# Tuning a minibinder against a Rhizobium YiiM-like protein

The target is a YiiM-like 3-alpha helix domain-containing protein from Rhizobium.

Target sequence: MTTLEELIDRTRLDLADESLGVRRSWEDMFRYTLKHYPKETPLDDFDVKLLEARFRASNMNPPVVDGYAKRWRDLLQRSTGV

Starting minibinder: MTKKEIKKRLKELLKKAKDEEISFNDLMTLIYYIVLVDSGGKLSKDETWDEAIKYLDYIYSKGKIDVVEDAIEYLLKKL

This is the structural model for those sequences.
């Protein structure tokens, strides 16, 4: 079963040629995500709607909540829902 | 978001900037609002986010992160 850590690591490789600002924004996303889901979490157990709610409950700025949630949905669609 | 909601968030960010507590998340939020205001609201939420990420690269490459308070005050006057 693919884990959250494995998806994060693959995504880091895909981003290797991106600019510093882009890469920093993704690392910020991973850091906040890992506060709520252990890296060993199977992707089948990773719930973006629940994560989004937890981001809002932690008073994360709304535009960033929306941006990170969209990034996760897009990643999961490419990795699991094709 | 309404102008009223954006003003509320900008005032919160200004307080954090004065207390030297601006996070990277806050910086992205500020840049998002700059793009939203400068586009006249003509971009979708997703387009505004994508454009803000490009602008983040520019800010980092030019070392202009130190002007956060001035940017917030500019936006408050524009709204």

Nothing here has been measured in a lab: the structures and all effects on binding are computational predictions.

## Trial 1: Thr48→Gly/Trp49→Phe

Both substitutions fall in the binder's third helix. Thr48 has no steady contact with the target, while Trp49 rests against the target's Val64, Gly67 and Tyr68.

The pair is predicted to weaken binding sharply, and the variant has no reliable docked structure. Phenylalanine covers less surface than tryptophan and glycine tends to loosen a helix, so either could be responsible. The starting design remains the incumbent, the best so far.

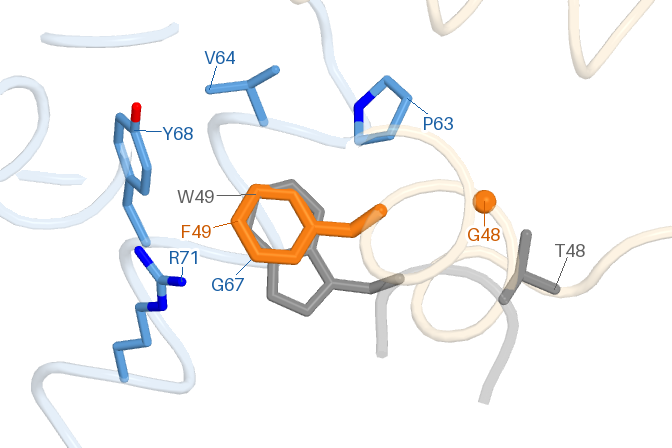
Thr48→Gly/Trp49→Phe near the target's Val64, Gly67 and Tyr68, with old side chains in gray, new ones in orange and target residues in blue. In every panel, a dashed line is a polar contact in that particular model; the text counts only contacts that most of the models share.

## Trial 2: Met28→Arg

Met28, in the binder's second helix, lies against the target's Ser25, Val64 and Tyr68.

With arginine here, binding is predicted to weaken greatly, and no convincing complex forms. This patch is uncharged and partly greasy, so it probably offers little compensation for burying a positive charge.

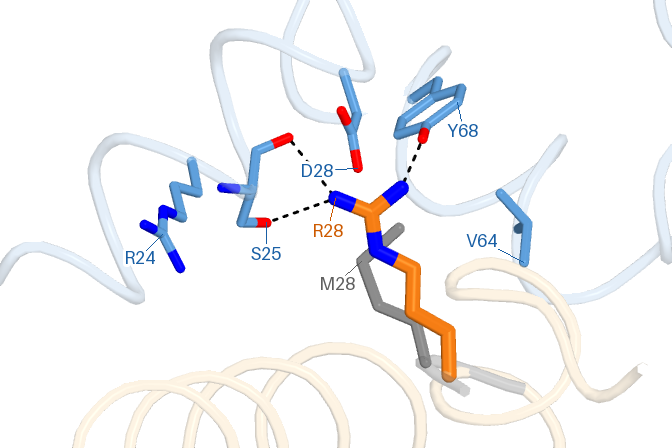
Met28→Arg with the target's Ser25, Val64 and Tyr68.

## Trial 3: Phe24→Glu/Ile53→His

The binder's Phe24, in the loop before helix 2, leans on the target's Arg24, Ser25 and Asp28. Ile53, in helix 3, only grazes the target's Val22, Ser25 and Arg71.

Together the substitutions are predicted to weaken binding. His53 makes hydrogen bonds to Ser25 and Arg71, but Glu24 puts a negative charge beside Asp28. That repulsion may outweigh the new bonds, although the two effects cannot be separated here.

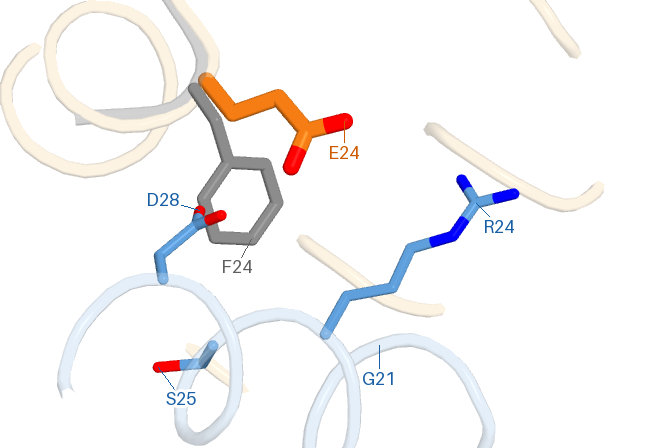
Phe24→Glu beside the target's Arg24, Ser25 and Asp28.

## Trial 4: Asn25→Pro

At the start of the binder's second helix, Asn25 hydrogen-bonds to the target's Asn61 and touches its Val64.

Proline is predicted to strengthen binding, and this variant becomes the incumbent. The hydrogen bond goes, but the ring nestles against the target's Asp28, Tyr32 and Val64. Proline is well suited to a helix's first turn, so it may stiffen the backbone while broadening the contact. Elsewhere, the binder's Met28 loses touch with Ser25, and its Asp57 gives up a bond to the backbone of Val22.

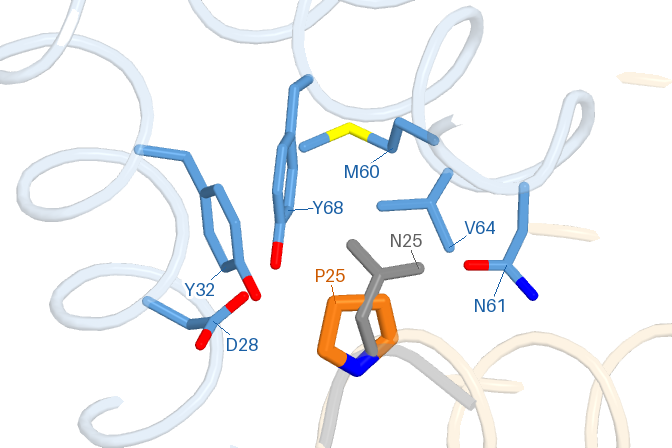
Asn25→Pro among the target's Asp28, Tyr32, Asn61 and Val64.

## Trial 5: Met28→Trp

In the incumbent, the binder's Met28 just brushes the target's Val64.

Tryptophan is predicted to weaken binding severely, leaving no trustworthy binding pose. Light contact need not mean spare room. Arginine and tryptophan are both larger than methionine, which suggests that space here is limited.

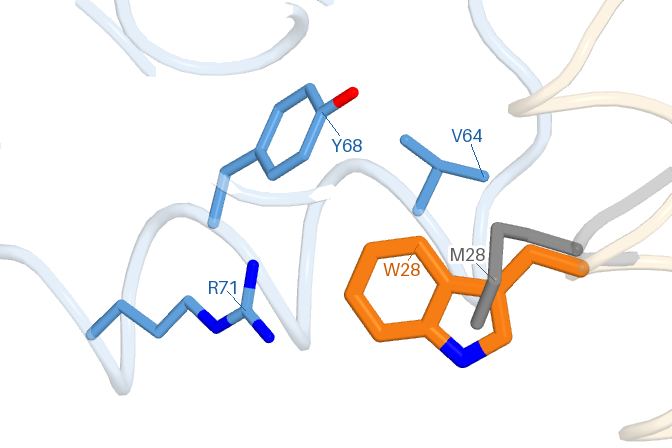
Met28→Trp near the target's Val64, Tyr68 and Arg71.

## Trial 6: Phe24→Arg

The binder's loop residue Phe24 still sits against the target's Arg24, Ser25 and Asp28.

This substitution is predicted to strengthen binding and is carried forward. The arginine keeps contact with the target's Arg24 and forms a salt bridge with Asp28. Farther away, the binder's Arg9 gains hydrogen bonds to Asn59 and Asn61. The target's Arg24 and Arg31 are close enough to repel the newcomer, but pairing with Asp28 seems to matter more, which also fits the glutamate result in trial 3.

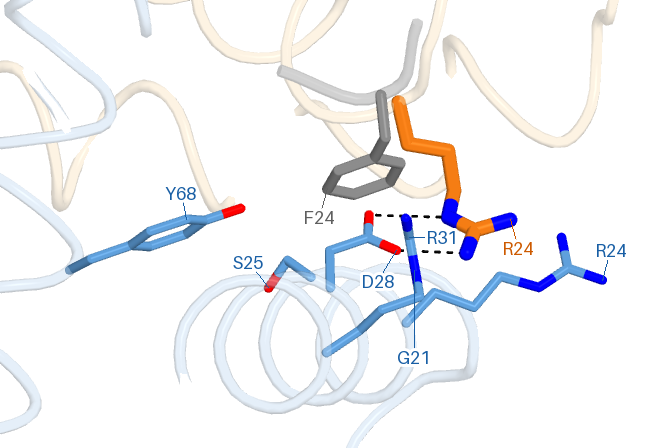
Phe24→Arg with the target's Arg24, Asp28 and Arg31.

## Trial 7: Arg9→Ser/Pro25→Asn

From the binder's first helix, Arg9 reaches a target loop, hydrogen-bonding to Asn59 and Asn61 and lying against Pro62. Pro25, here returned to asparagine, touches the target's Asp28, Tyr32 and Val64.

The combination is predicted to weaken binding substantially. Ser9 makes no lasting contact, probably because it is too short. Asn25 keeps Val64 and bonds to Tyr68, but lacks proline's other contacts. Trial 4 already favored proline, so Arg9's share of the loss is uncertain.

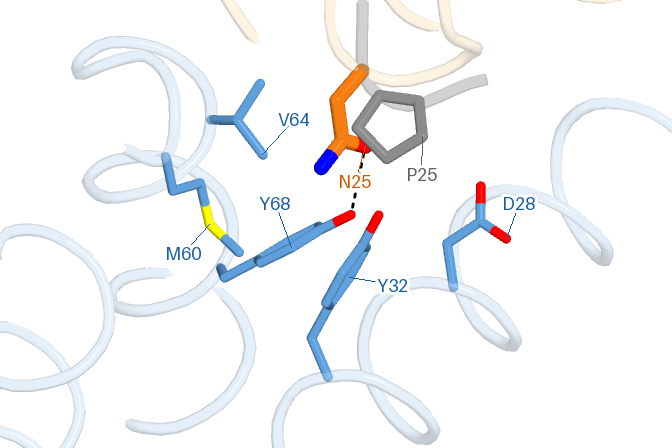
Pro25→Asn with the target's Asp28, Tyr32, Val64 and Tyr68.

## Trial 8: Tyr32→Phe/Asp57→Gln

The binder's Tyr32, in helix 2, rests on the target's Pro63. Asp57, in helix 3, hydrogen-bonds to the target's Ser19 and the backbone of Gly21.

Modest as they look, these substitutions are predicted to weaken binding heavily, and the binder cannot be placed with confidence. A short carboxylate suits the exposed backbone at the start of a target helix, and a longer, neutral glutamine may fit poorly. The missing tyrosine hydroxyl could also contribute.

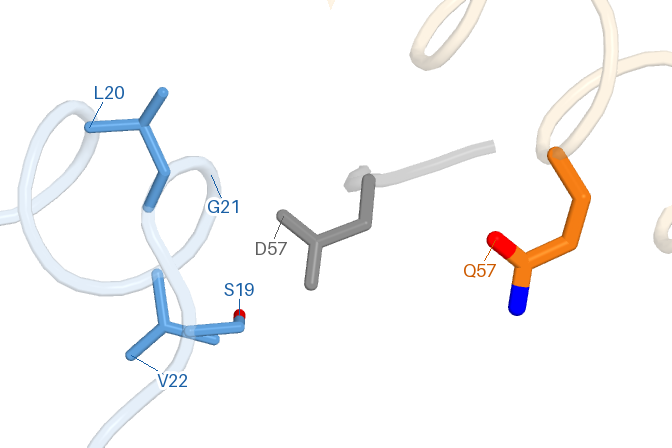
Asp57→Gln, overlaid on the earlier design's pose, near the target's Ser19 and Gly21.

## Trial 9: Trp49→Phe

This substitution from trial 1 now appears alone. In the incumbent, the binder's Trp49 spans the target's Pro63, Gly67, Tyr68 and Arg71.

Binding is predicted to weaken drastically, with no dependable pose, so phenylalanine is damaging even without Gly48. Having no side chain, the target's Gly67 leaves a shallow hollow on its helix, which tryptophan's double ring probably fills better than a single ring can.

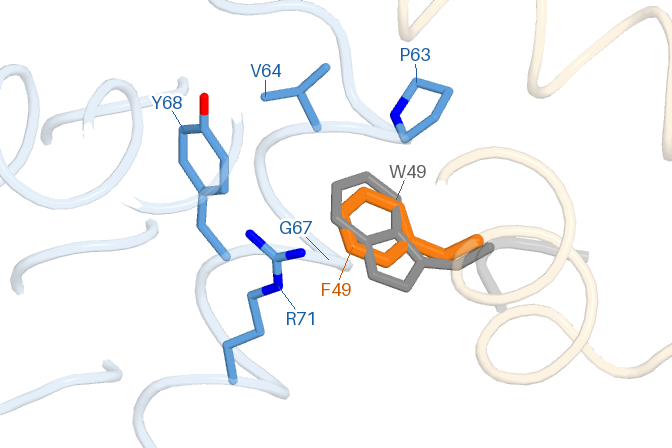
Trp49→Phe against the target's Pro63, Gly67, Tyr68 and Arg71.

## Trial 10: Tyr33→His

Like its neighbor Tyr32, the binder's Tyr33 presses against the target's Pro63 from helix 2.

Histidine is predicted to weaken binding by a wide margin, and the docking becomes uncertain. Proline rings stack favorably on electron-rich aromatics such as tyrosine, and the smaller, more polar histidine is likely a poor stand-in.

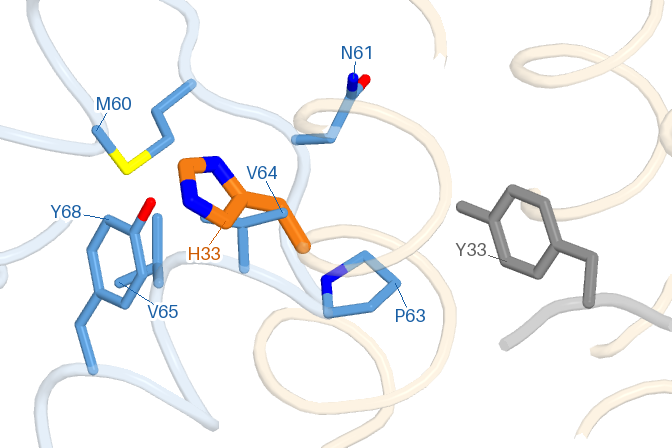
Tyr33→His, superposed on the earlier design's pose, near the target's Asn61 and Pro63.

## Trial 11: Arg9→Asn/Pro25→Leu

The binder's Arg9 engages the target's Asn59, Asn61 and Pro62, while Pro25 meets its Asp28, Tyr32 and Val64.

These replacements are predicted to weaken binding, though less than those in trial 7. Asn9 has no stable contact. Leu25 finds the target's Tyr32, Met60 and Val64, a largely hydrophobic patch that may suit it better than asparagine. The loss could reflect arginine's missing reach, proline's missing rigidity, or both.

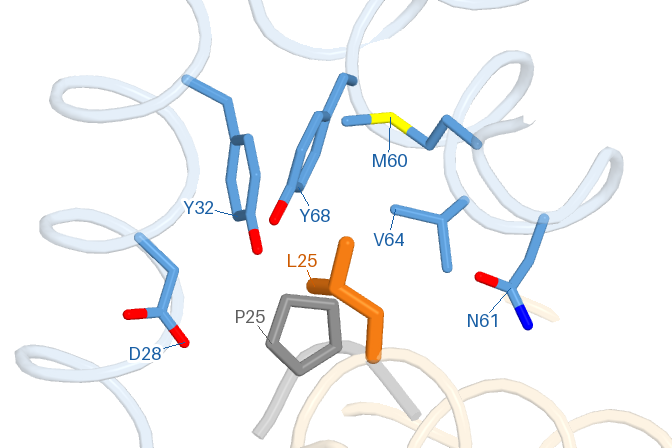
Pro25→Leu with the target's Tyr32, Met60 and Val64.

## Trial 12: Arg24→Lys/Tyr60→Asn

The binder's Arg24 forms the salt bridge with the target's Asp28. Tyr60, in helix 3, covers the target's Gly21 and Arg24.

Changing both is predicted to weaken binding markedly, and no clear pose emerges. Lysine keeps the charge but lacks arginine's flat, multiply bonding tip, while asparagine gives up a broad ring. Either loss might loosen this end of the interface.

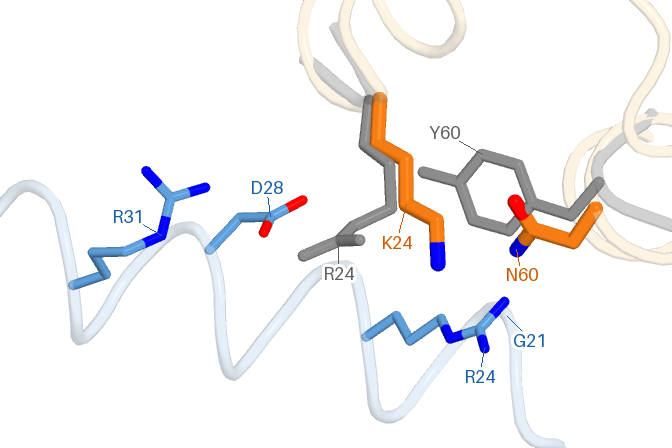
Arg24→Lys/Tyr60→Asn, placed on the earlier design's pose, with the target's Gly21, Arg24 and Asp28.

## Trial 13: Arg9→Glu/Arg24→Tyr

Two binder arginines change here: Arg9, which bonds to the target's Asn59 and Asn61, and Arg24, which pairs with its Asp28.

The double substitution is predicted to weaken binding considerably. Glu9 retains only a hydrogen bond to Asn61. Tyr24 lies on the target's Arg24, Ser25 and Asp28, much as phenylalanine did, with no salt bridge. The binder's Pro25 also slips off Asp28 and its Trp49 off Pro63, so several losses probably add up.

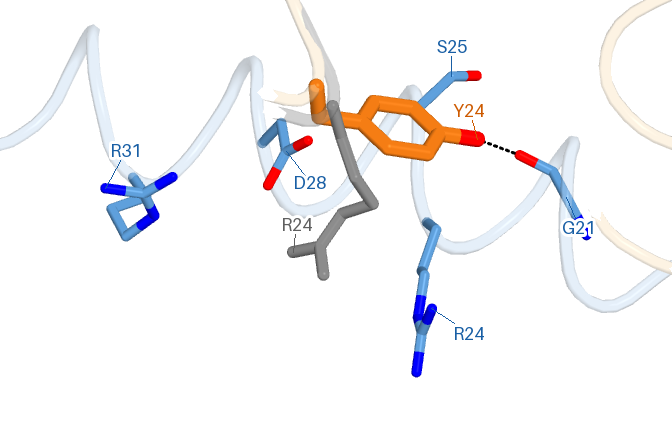
Arg24→Tyr beside the target's Arg24, Ser25 and Asp28.

## Trial 14: Tyr32→Asn/Tyr60→Phe

The binder's Tyr32 sits on the target's Pro63, and its Tyr60 on the target's Gly21 and Arg24.

Here binding is predicted to weaken steeply, without a credible docked arrangement. Losing the ring against Pro63 is a plausible cause, but Tyr60's hydroxyl disappears too. Neither tyrosine has been changed alone, so their individual importance is unresolved.

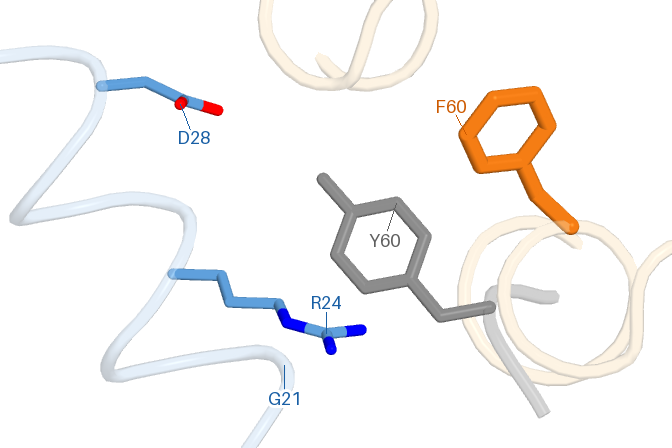
Tyr60→Phe, mapped onto the earlier design's pose, near the target's Gly21 and Arg24.

## Trial 15: Glu21→Ile/Thr29→Ala

The binder's Glu21 is a loop residue with no steady target contact. Thr29, in helix 2, touches the target's Asn61 and hydrogen-bonds to it.

The pair is predicted to strengthen binding greatly, making this variant the incumbent. Ile21 also stays clear of the target. Ala29 still touches Asn61, which now hydrogen-bonds to the binder's Tyr33 and no longer to Thr29 or Arg9. Pro25 loses contact with the target's Val64, and Trp49 with its Pro63.

Alanine favors helices and may let Asn61 settle closer, while Ile21 might stabilize the binder's loop. The contacts alone do not explain so large a gain, and neither substitution can take sole credit.

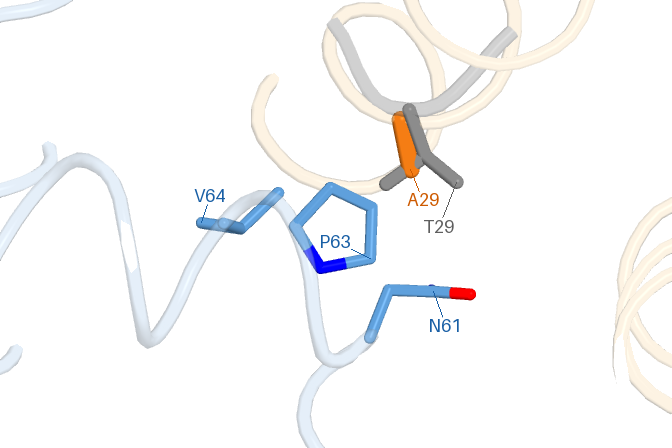
Thr29→Ala near the target's Asn61, Pro63 and Val64.

## Trial 16: Ile22→Lys/Arg24→Phe

In the binder's loop, Ile22 has no regular contact with the target, while Arg24 maintains the salt bridge to the target's Asp28.

Replacing them is predicted to weaken binding sharply. Phe24 resumes its original contacts without the charge pairing, and Lys22 finds no partner. The binder's Tyr60 picks up the target's Leu20, but the hydrogen bonds from Arg9 to Asn59 and from Tyr33 to Asn61 disappear. Lysine may disturb the loop, compounding the loss of arginine.

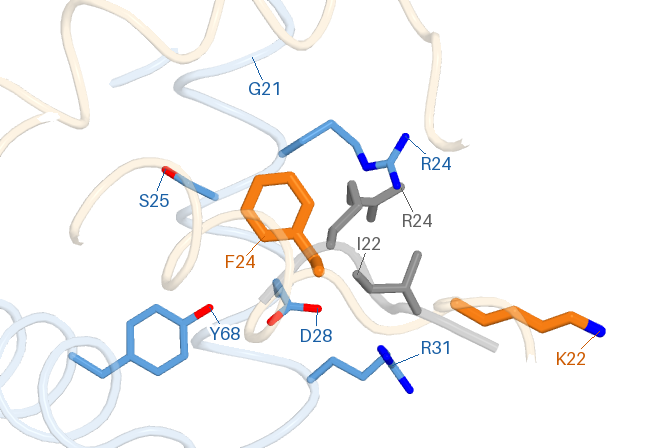
Ile22→Lys/Arg24→Phe with the target's Arg24, Ser25 and Asp28.

## Trial 17: Arg24→Phe/Met28→Leu

The binder's Arg24, partner of the target's Asp28, again reverts to phenylalanine. This time it is joined by a change at Met28, which touches the target's Val64.

The variant is predicted to weaken binding, though less than the one in trial 16, and is not kept. Leu28 preserves the Val64 contact, and the binder's Trp49 gains one with Arg71. Given trial 6, the missing salt bridge is the likeliest cause. Leucine at least permits a docked complex, unlike the larger residues tried there.

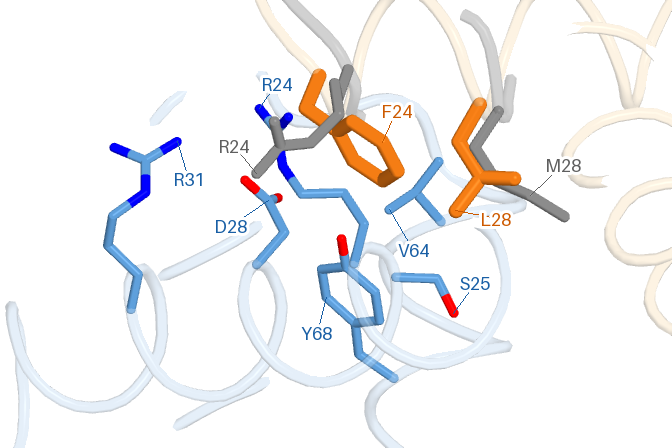
Arg24→Phe/Met28→Leu with the target's Arg24, Asp28 and Val64.

## What this target wants from a binder

The best design overall comes from trial 15 and carries Glu21→Ile/Phe24→Arg/Asn25→Pro/Thr29→Ala. Its interface is modelled with confidence, and it is predicted to bind much more strongly than the starting design.

Final sequence: MTKKEIKKRLKELLKKAKDEIISRPDLMALIYYIVLVDSGGKLSKDETWDEAIKYLDYIYSKGKIDVVEDAIEYLLKKL

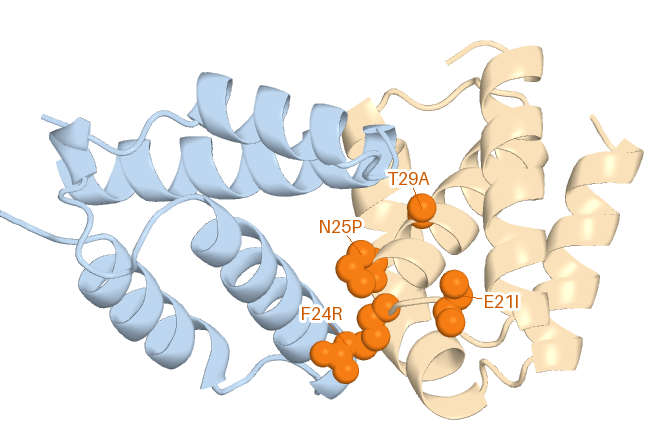
The final complex, with the target in pale blue, the binder in pale orange and side chains that differ from the start as orange spheres.

The predictions favor large aromatics along the target helix running from Pro62 to Arg71. The clearest cases are the binder's Trp49 over Gly67 and Tyr33 against Pro63, where smaller rings are costly. Between the helices, binder position 28 appears to need a medium-sized hydrophobic residue facing Val64, with arginine and tryptophan best avoided.

Near the target's Asp28, the predictions prefer arginine at binder position 24, followed by proline to start the helix and touch the target's Tyr32. An acidic or aromatic residue at position 24 looks less suitable. Beside the target's Asn61 they favor a small Ala29, though only in combination with Ile21.

Evidence from paired substitutions also supports keeping the binder's long Arg9 for the target's Asn59 loop, Tyr32 on Pro63, and Asp57 and Tyr60 around Gly21. Lys45 forms a salt bridge with the target's Asp66 but is untested. Across these trials, the predictions favor preserving the aromatic contacts and matching the charge at Asp28 over simply adding hydrogen bonds.